Mutating a nanobody against an ArsR-type protein

The target, a bacterial HTH arsR-type domain-containing protein: MANDTFSALADPTRRGILELLAGNPELSATQIYERFDVSPQAISQHLKILRETQLVRVEKRAQQRIYSLNIDPVKELEHWAQAIRQQWDGRLNAMDRVLAEEMAKRKANQANHENKGE

The starting binder, a nanobody of 119 residues: EVQLVESGGGLVQPGGSLRLSCAASGRTDSIAMMGWFRQAPGQEREFVALISWFGLTTDYSDSAKGRFTISRDNAKNTVYLQMNSLKPEDTGVYFCAASRKYGSTKYYWGQGTQVTVSS

The two are predicted to dock like this:
């Protein structure tokens, strides 16, 4: 089974955990599950999936596991989305350039005809 | 404590549009989900739309899909409901809702704003 970023983000509970960690940089598992109306066992499974897909990091401090967001896969997703949007915008901008060139051509023709129509 | 204040309700003709706003104040840093419910006279309060803090998760009732759009502005701690193609069946009091927990069905409630769709 592929463990990719898109699969991990398909689950609304996992997206909620990432939202929480984006606003709260270091949380224990107990602090995380207190923000969800699901069992601690379900949260633990979600955290395992997020760790395996590298969307979160875990650090042992004394007797606790501390979770934090790993921004790197989020940055990669952002770059992917930007690339698609920029390619799409480039096609529309090329069409705008064609229109602007045609309008400039017509404006030049109007300027040439102003003296004749006077 | 979280306080919720709705605005934007009113009277509109069928096919018309309204935009509801809900401003949150108090402990807004603890809000995970915000949304809208509605209640027609003599009926139970029903779910309309819900959105997570960063907007990564949205949910709509079947009657709202395709006609209503929920959005939020975190700088203003405000959630919006854009309602298009309004029908008489949309008439009711619209309540803003907020929850501190993702996936919860327990909410803080606003006082409500009246929406009336009538010719």
């Amino acid at each position: 089974m592929a463990n990719d970023t898109f699969s991990a983000l398909a689950d609304p509970t996992r997206r909620g955990i990432l939202e929480l960690l984006a606003g709260n940089p270091e949380l224990s598992a107990t602090q995380i599950y207190e923000r969800f109306d699901v069992s601690p066992q379900a949260i633990s499974q979600h955290l395992k999936i997020l760790r395996e897909t590298q969307l979160v990091r875990v650090e042992k401090r004394a007797q606790q596991r501390i979770y934090s967001l790993n921004i790197d896969p989020v940055k990669e997703l952002e770059h992917w989305a930007q690339a698609i949007r920029q390619q799409w915008d480039g096609r529309l901008n090329a069409m705008d350039r064609v229109l602007a060139e045609e309008m400039a051509k017509r404006k030049a023709n109007q300027a040439n005809h102003e003296n004749k129509g006077e | 404590e979280v306080q919720l204040v709705e605005s934007g309700g009113g009277l509109v003709q069928p096919g018309g549009s309204l935009r509801l706003s809900c401003a949150a104040s108090g402990r807004t840093d603890s809000i995970a989900m915000m949304g809208w419910f509605r209640q027609a006279p003599g009926q139970e309060r029903e779910f309309v739309a819900l959105i997570s803090w960063f907007g990564l998760t949205t949910d709509y009732s079947d009657s709202a899909k395709g006609r209503f759009t929920i959005s939020r502005d975190n700088a203003k701690n405000t959630v919006y409901l854009q309602m298009n193609s309004l029908k008489p069946e949309d008439t009711g009091v619209y309540f803003c809702a907020a929850s501190r927990k993702y996936g919860s069905t327990k909410y803080y409630w606003g006082q409500g704003t009246q929406v009336t769709v009538s010719s």

The site spans a helical stretch of the target containing Arg15, Gly16 and Glu19, and a helix end at Arg35 that leads into a loop through Phe36 and Asp37. The nanobody's CDR2 loop meets the first region, CDR1 the second, and CDR3 both. Every mutation is in the nanobody, numbered sequentially along its chain rather than by an antibody scheme. All structures and binding effects here come from computation, not measurement. The starting design is our first lead.

1. Problem: Label Gly103 to Met, in CDR3, as a predicted gain, loss or neutral change for binding. Solution: A large gain. Glycine only grazes target Asp37, whereas methionine packs against target Pro12, Thr13 and Val38. Its flexible, nonpolar side chain probably helps by covering a largely hydrophobic patch that glycine cannot reach. This mutant becomes the current lead.

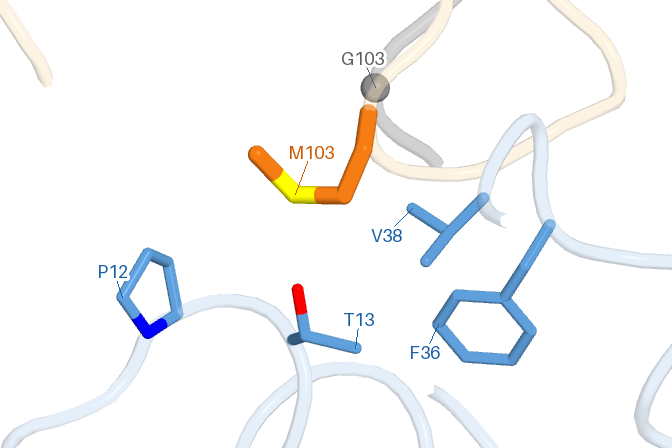
Gly103 to Met, with the old residue in gray, the new in orange, and target Pro12, Thr13, Phe36 and Val38 in blue. Dashes in these pictures mark polar contacts in a single prediction; only those that persist from model to model count as bonds in the text.

2. Problem: Is predicted binding gained or reduced with Ser52 to Ile in CDR2 and Tyr102 to Trp in CDR3? Solution: Sharply reduced. In the current lead, both residues hydrogen-bond to target Glu19. Tyr102 also packs against target Gly16, Glu19 and Phe36, and pairs its backbone with those of Arg35 and Asp37. The mutant has no reliable bound structure. Removing both hydroxyls may leave the acidic Glu19 short of partners, though the mutations cannot be judged separately here.

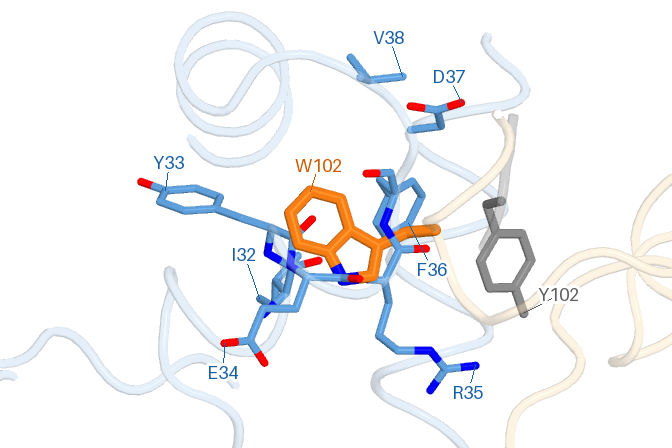
Tyr102 to Trp, overlaid on the earlier design's pose, near target Arg35, Phe36 and Asp37.

3. Problem: Is Ser30 to Thr in CDR1, with Ser104 to Asp in CDR3, expected to enhance binding? Solution: No, it greatly reduces predicted binding. Ser30 makes a backbone hydrogen bond with target Arg35, and Ser104 rests against target Asp37. Placing one carboxylate beside another could be repulsive, but the mutant's position is too uncertain to confirm this, and the threonine may contribute too.

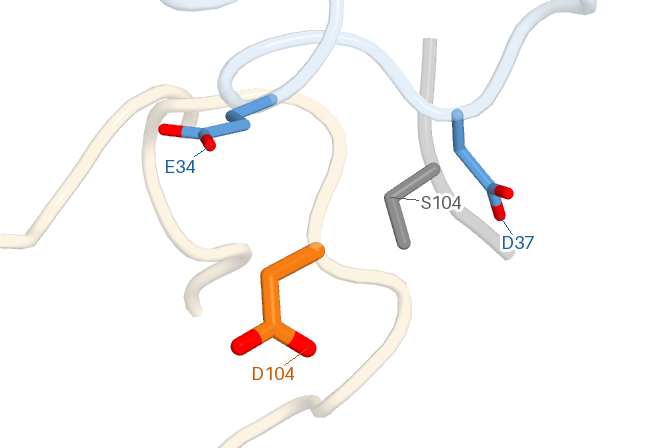
Ser104 to Asp, overlaid on the earlier design's pose, beside target Glu34 and Asp37.

4. Problem: Good or bad for predicted binding: Gly55 to Asp, in CDR2? Solution: Very bad. Gly55 has only a glancing contact with target Glu19, yet changing it alone leaves no dependable model of the complex. Aspartate may repel that glutamate, or the loop may need a backbone shape that glycine adopts more easily.

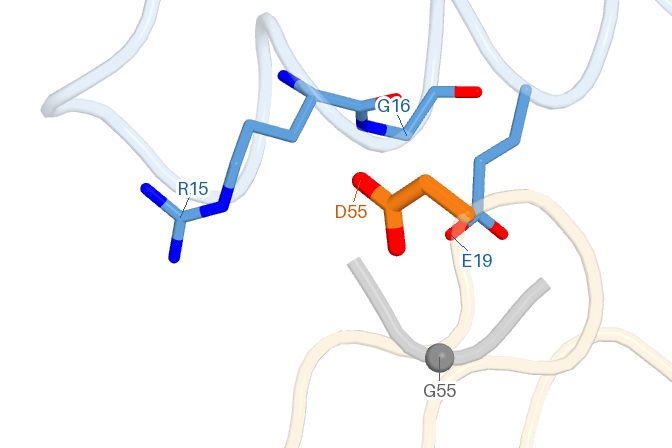
Gly55 to Asp, overlaid on the earlier design's pose, with target Arg15, Gly16 and Glu19.

5. Problem: Would you say that Tyr102 to Asp with Thr105 to Ala, both in CDR3, is predicted to improve on the current lead? Solution: No, it is a long step backward, with no settled binding position. Thr105 merely brushes target Asp37, so suspicion falls on position 102, where a ring packed against target Gly16 and Phe36 gives way to a negative charge near Glu19. The pair does not isolate that effect.

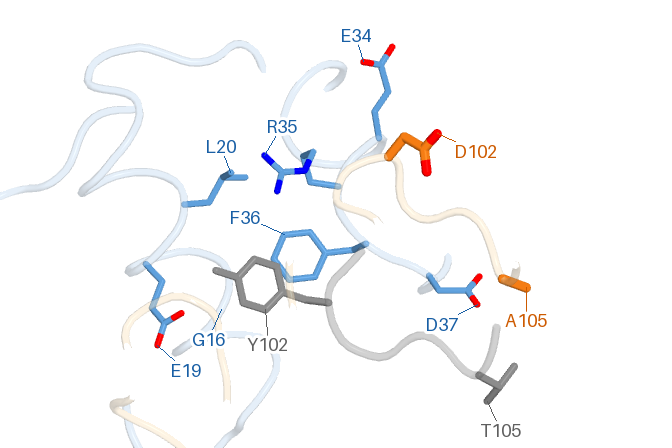
Tyr102 to Asp and Thr105 to Ala, overlaid on the earlier design's pose, with target Glu19, Phe36 and Asp37.

6. Problem: Explain what Lys101 to Arg and Ser104 to Arg, both in CDR3, do to modelled binding. Solution: They impair it severely. Lys101 lies along target Arg35, Phe36 and Asp37, and Ser104 also touches Asp37. Arginines might seem suited to an acidic neighbor, but no trustworthy complex emerges. Their bulky ends may crowd this close approach to the target's loop.

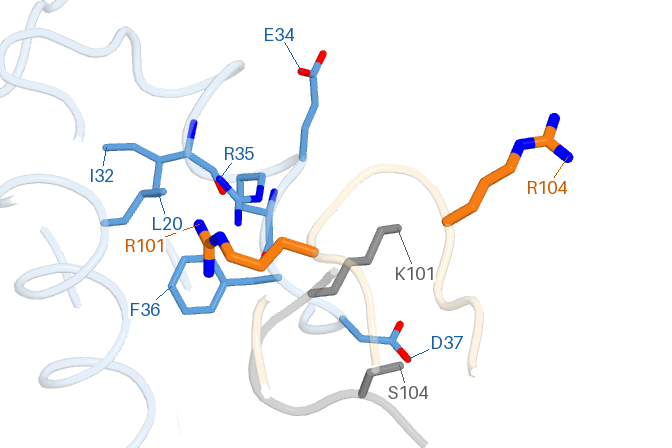
Lys101 to Arg and Ser104 to Arg, overlaid on the earlier design's pose, with target Arg35, Phe36 and Asp37.

7. Problem: Classify Lys101 to Arg with Tyr102 to Asn as a predicted gain, loss or neutral change. Solution: A large loss, and the mutant cannot be placed with confidence. Both original side chains pack against target Phe36. Asparagine can form hydrogen bonds, but it probably lacks the reach and surface to serve both Phe36 and Glu19 as tyrosine does. Arginine's share in the loss is unknown.

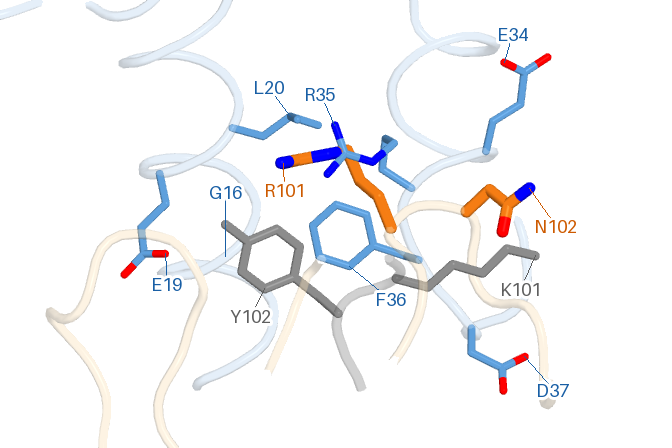
Lys101 to Arg and Tyr102 to Asn, overlaid on the earlier design's pose, with target Glu19, Arg35 and Phe36.

8. Problem: Does computed binding rise or fall with Tyr102 to Leu alone? Solution: It falls steeply, leaving no reliable bound arrangement. Leucine keeps the position hydrophobic but has neither the flat ring that lies against target Gly16 and Phe36 nor a hydroxyl for Glu19. Nonpolar character alone appears insufficient.

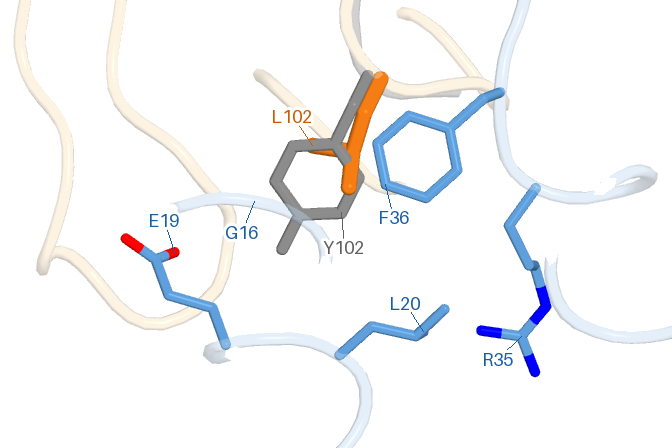
Tyr102 to Leu, with target Gly16, Glu19, Leu20 and Phe36.

9. Problem: Does Ser30 to Arg with Lys101 to His enhance predicted binding? Solution: No, it reduces it greatly, and the new contacts are uncertain. Both original residues touch target Arg35. An arginine at position 30 might repel that residue, while histidine may be too short and rigid to follow lysine's path along the target. Either could be responsible.

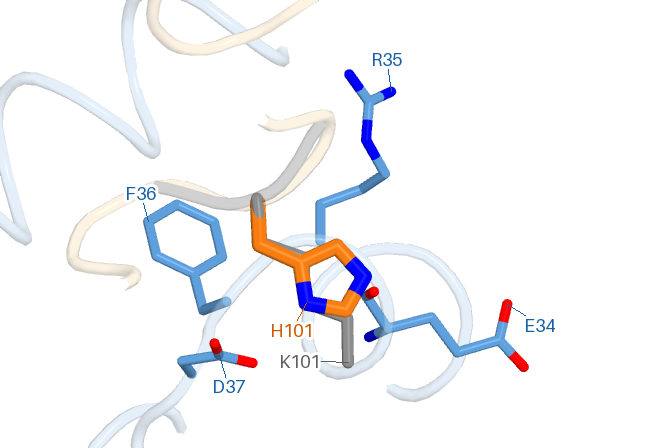
Lys101 to His, beside target Glu34, Arg35, Phe36 and Asp37.

10. Problem: Is Lys101 to Glu with Tyr102 to Leu good or bad for modelled binding? Solution: Very bad, with no convincing placement on the target. Glutamate reverses the charge beside target Asp37, and leucine removes the ring that meets Phe36. Since the leucine alone causes a large predicted loss, we learn little about the glutamate.

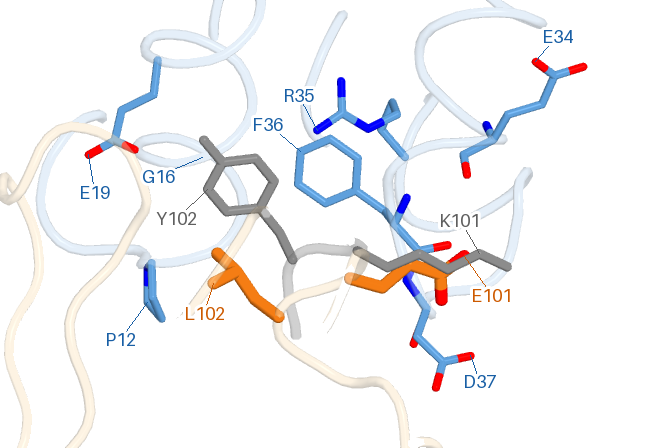
Lys101 to Glu and Tyr102 to Leu, overlaid on the earlier design's pose, with target Glu19, Phe36 and Asp37.

11. Problem: Could you tell me whether Ser30 to Arg with Tyr102 to Ile is predicted to improve on the current lead? Solution: No, it falls far behind, and its binding position is unresolved. Like leucine, isoleucine offers no hydrogen bond to target Glu19 and no ring for Phe36. That may be enough, although replacing Ser30 could also disturb its backbone bond with target Arg35.

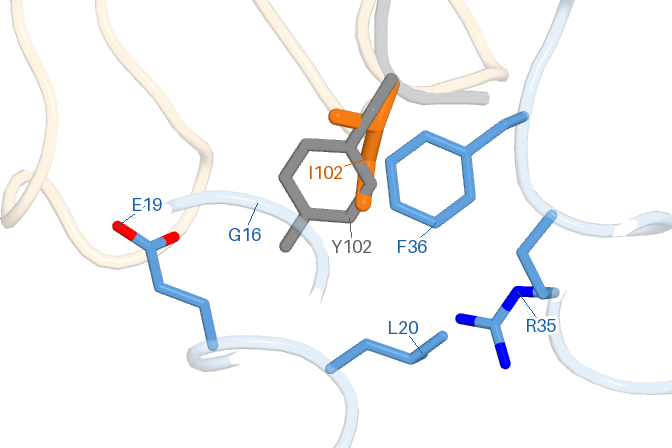
Tyr102 to Ile, with target Gly16, Glu19, Leu20 and Phe36.

12. Problem: What do Ser30 to Val in CDR1 and Phe54 to Glu in CDR2 do to predicted binding? Solution: They impair it badly, and no credible complex forms in the model. Phe54 packs against target Glu19 and shares a backbone hydrogen bond with it, so glutamate here would plausibly bring like charges together. Valine might separately strain the contact with target Arg35.

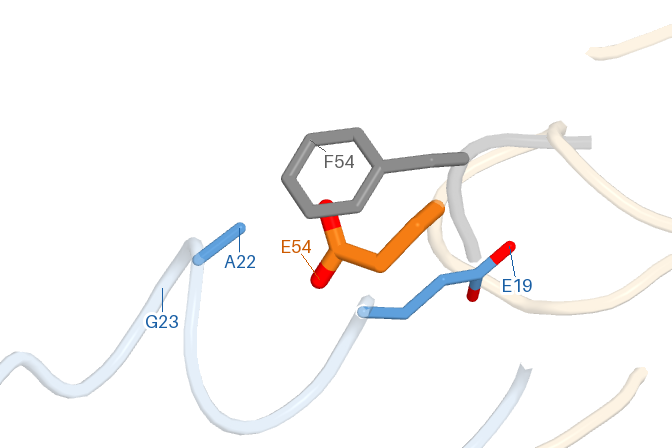
Phe54 to Glu, overlaid on the earlier design's pose, with target Glu19, Ala22 and Gly23.

13. Problem: Label Lys101 to Tyr as a gain, loss or neutral change in computed binding. Solution: A large loss. The packing against target Arg35, Phe36 and Asp37 has no dependable replacement. This single mutation shows that position 101 matters in its own right. Lysine's slim, flexible chain with a positive tip may suit this surface, a reading consistent with the arginine, histidine and glutamate mutants.

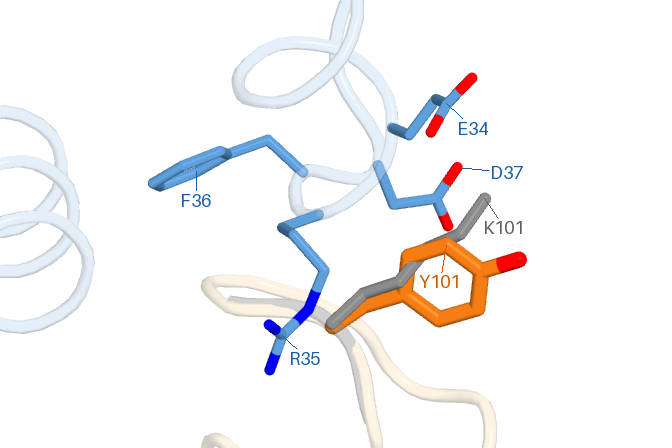
Lys101 to Tyr, beside target Glu34, Arg35, Phe36 and Asp37.

14. Problem: Is predicted binding gained or reduced with Arg100 to Gly and Met103 to Ile, both in CDR3? Solution: Greatly reduced, with the bound arrangement in doubt. Arg100 makes a backbone hydrogen bond with target Arg35, which glycine could keep, though it may loosen the loop. The shorter, branched isoleucine may fail to reach target Pro12, Thr13 and Val38 as methionine does. The two effects cannot be separated.

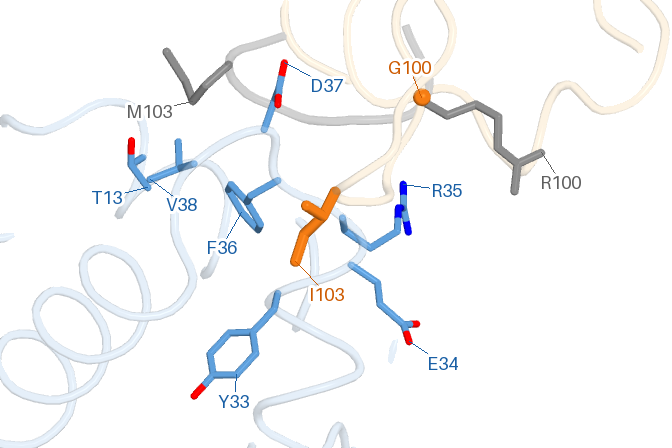
Arg100 to Gly and Met103 to Ile, overlaid on the earlier design's pose, with target Thr13, Arg35 and Val38.

15. Problem: Is Tyr102 to Trp, on its own, expected to enhance binding? Solution: No, predicted binding drops sharply and the mutant has no secure placement. Tryptophan is aromatic and can donate a hydrogen bond, but it is larger and its donor sits elsewhere. Tyrosine's particular shape, with its ring against target Gly16 and Phe36 and its hydroxyl toward Glu19, seems to be what counts.

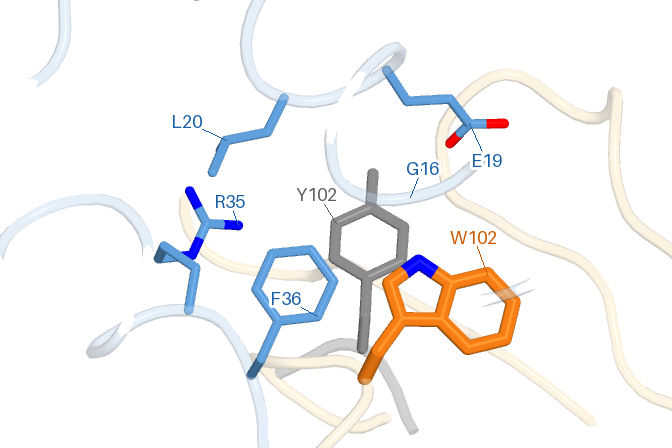
Tyr102 to Trp, overlaid on the earlier design's pose, with target Gly16, Glu19, Leu20 and Phe36.

16. Problem: Good or bad for computed binding: Trp53 to Arg in CDR2, with Arg100 to Leu in CDR3? Solution: Good. Arg53 keeps the backbone hydrogen bond with target Glu19, while Leu100 gives up the one with target Arg35 and only skims it. The contacts do not explain the gain. Adding positive charge near Glu19 or removing it near Arg35 might help, but neither is tested alone. Both mutations enter the current lead, joining Met103.

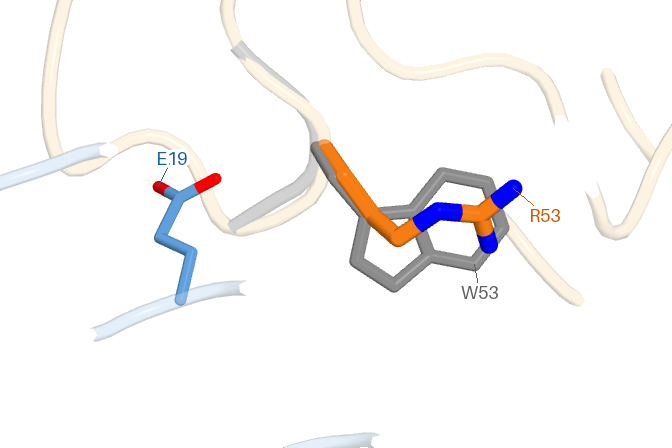
Trp53 to Arg, beside target Glu19.

17. Problem: Would you expect Phe54 to Gly with Tyr102 to Leu to improve on the current lead? Solution: No, the prediction is a long step backward, without a reliable complex. Both original rings pack against target Glu19, and Tyr102 also hydrogen-bonds to it. Leucine at 102 is already costly alone in the previous lead, so glycine's effect remains unclear.

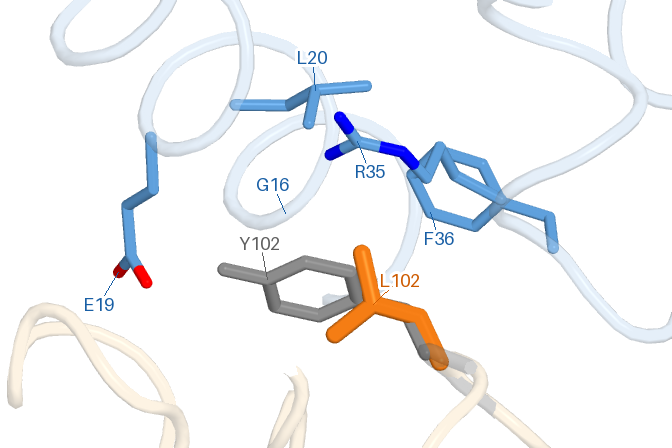
Tyr102 to Leu, with target Gly16, Glu19, Arg35 and Phe36.

18. Problem: Explain what Phe54 to Leu and Thr57 to Ile, both in CDR2, do to predicted binding. Solution: They enhance it. Leu54 preserves the packing and backbone hydrogen bond with target Glu19, so a ring is unnecessary here. Ile57 trades threonine's hydrogen bond to target Arg15 for packing against Pro12. Nearby, the binder's Gly55 loses a backbone bond with Glu19, and its Leu56 stops packing against Arg15. The nonpolar contact at Pro12 may outweigh these losses, though neither mutation can be credited alone. This mutant becomes the current lead.

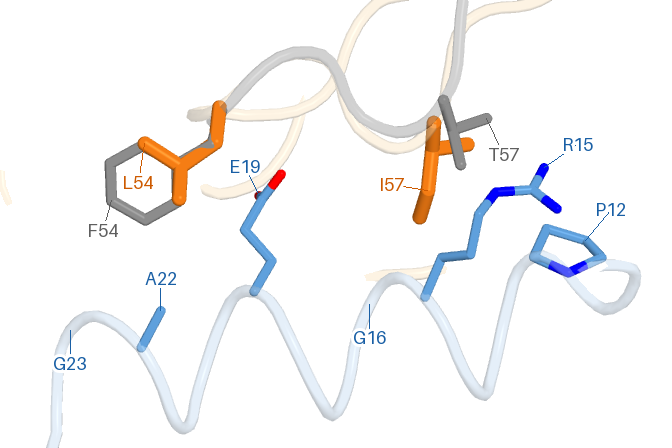
Phe54 to Leu and Thr57 to Ile, with target Pro12, Arg15, Glu19 and Ala22.

The best design overall carries Trp53 to Arg, Phe54 to Leu, Thr57 to Ile, Arg100 to Leu and Gly103 to Met. Its interface is modelled with confidence, and it is predicted to bind far better than the starting nanobody.

Its sequence: EVQLVESGGGLVQPGGSLRLSCAASGRTDSIAMMGWFRQAPGQEREFVALISRLGLITDYSDSAKGRFTISRDNAKNTVYLQMNSLKPEDTGVYFCAASLKYMSTKYYWGQGTQVTVSS

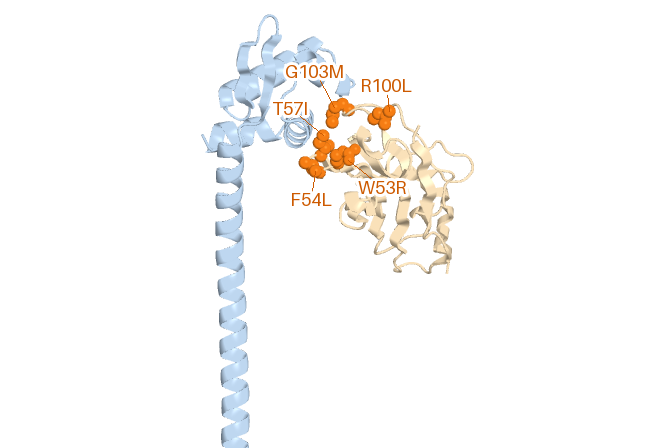
The whole final complex, with the target in pale blue, the binder in pale orange, and side chains that differ from the start as orange spheres.

What, then, does this target want? The predictions favor tyrosine at binder position 102, packing against target Gly16 and Phe36, hydrogen-bonding to Glu19 and pairing its backbone with Arg35 and Asp37. They favor lysine at 101 along target Arg35 and Phe36, and nonpolar side chains toward target Pro12: methionine at 103, which also reaches Val38, and, less certainly, isoleucine at 57.

Around target Glu19, the favored design keeps Ser52's hydroxyl, the backbone hydrogen bonds of binder residues 53, 54 and 56, a hydrophobic side chain at 54 and glycine at 55. It also keeps Ser30 against target Arg35 and Ser104 hydrogen-bonded to target Asp37, although the serines are only ever changed alongside other residues. The predictions argue against replacing Tyr102, even with another aromatic residue, against putting a ring at 101, and against placing acidic side chains beside target Glu19 or, more tentatively, Asp37.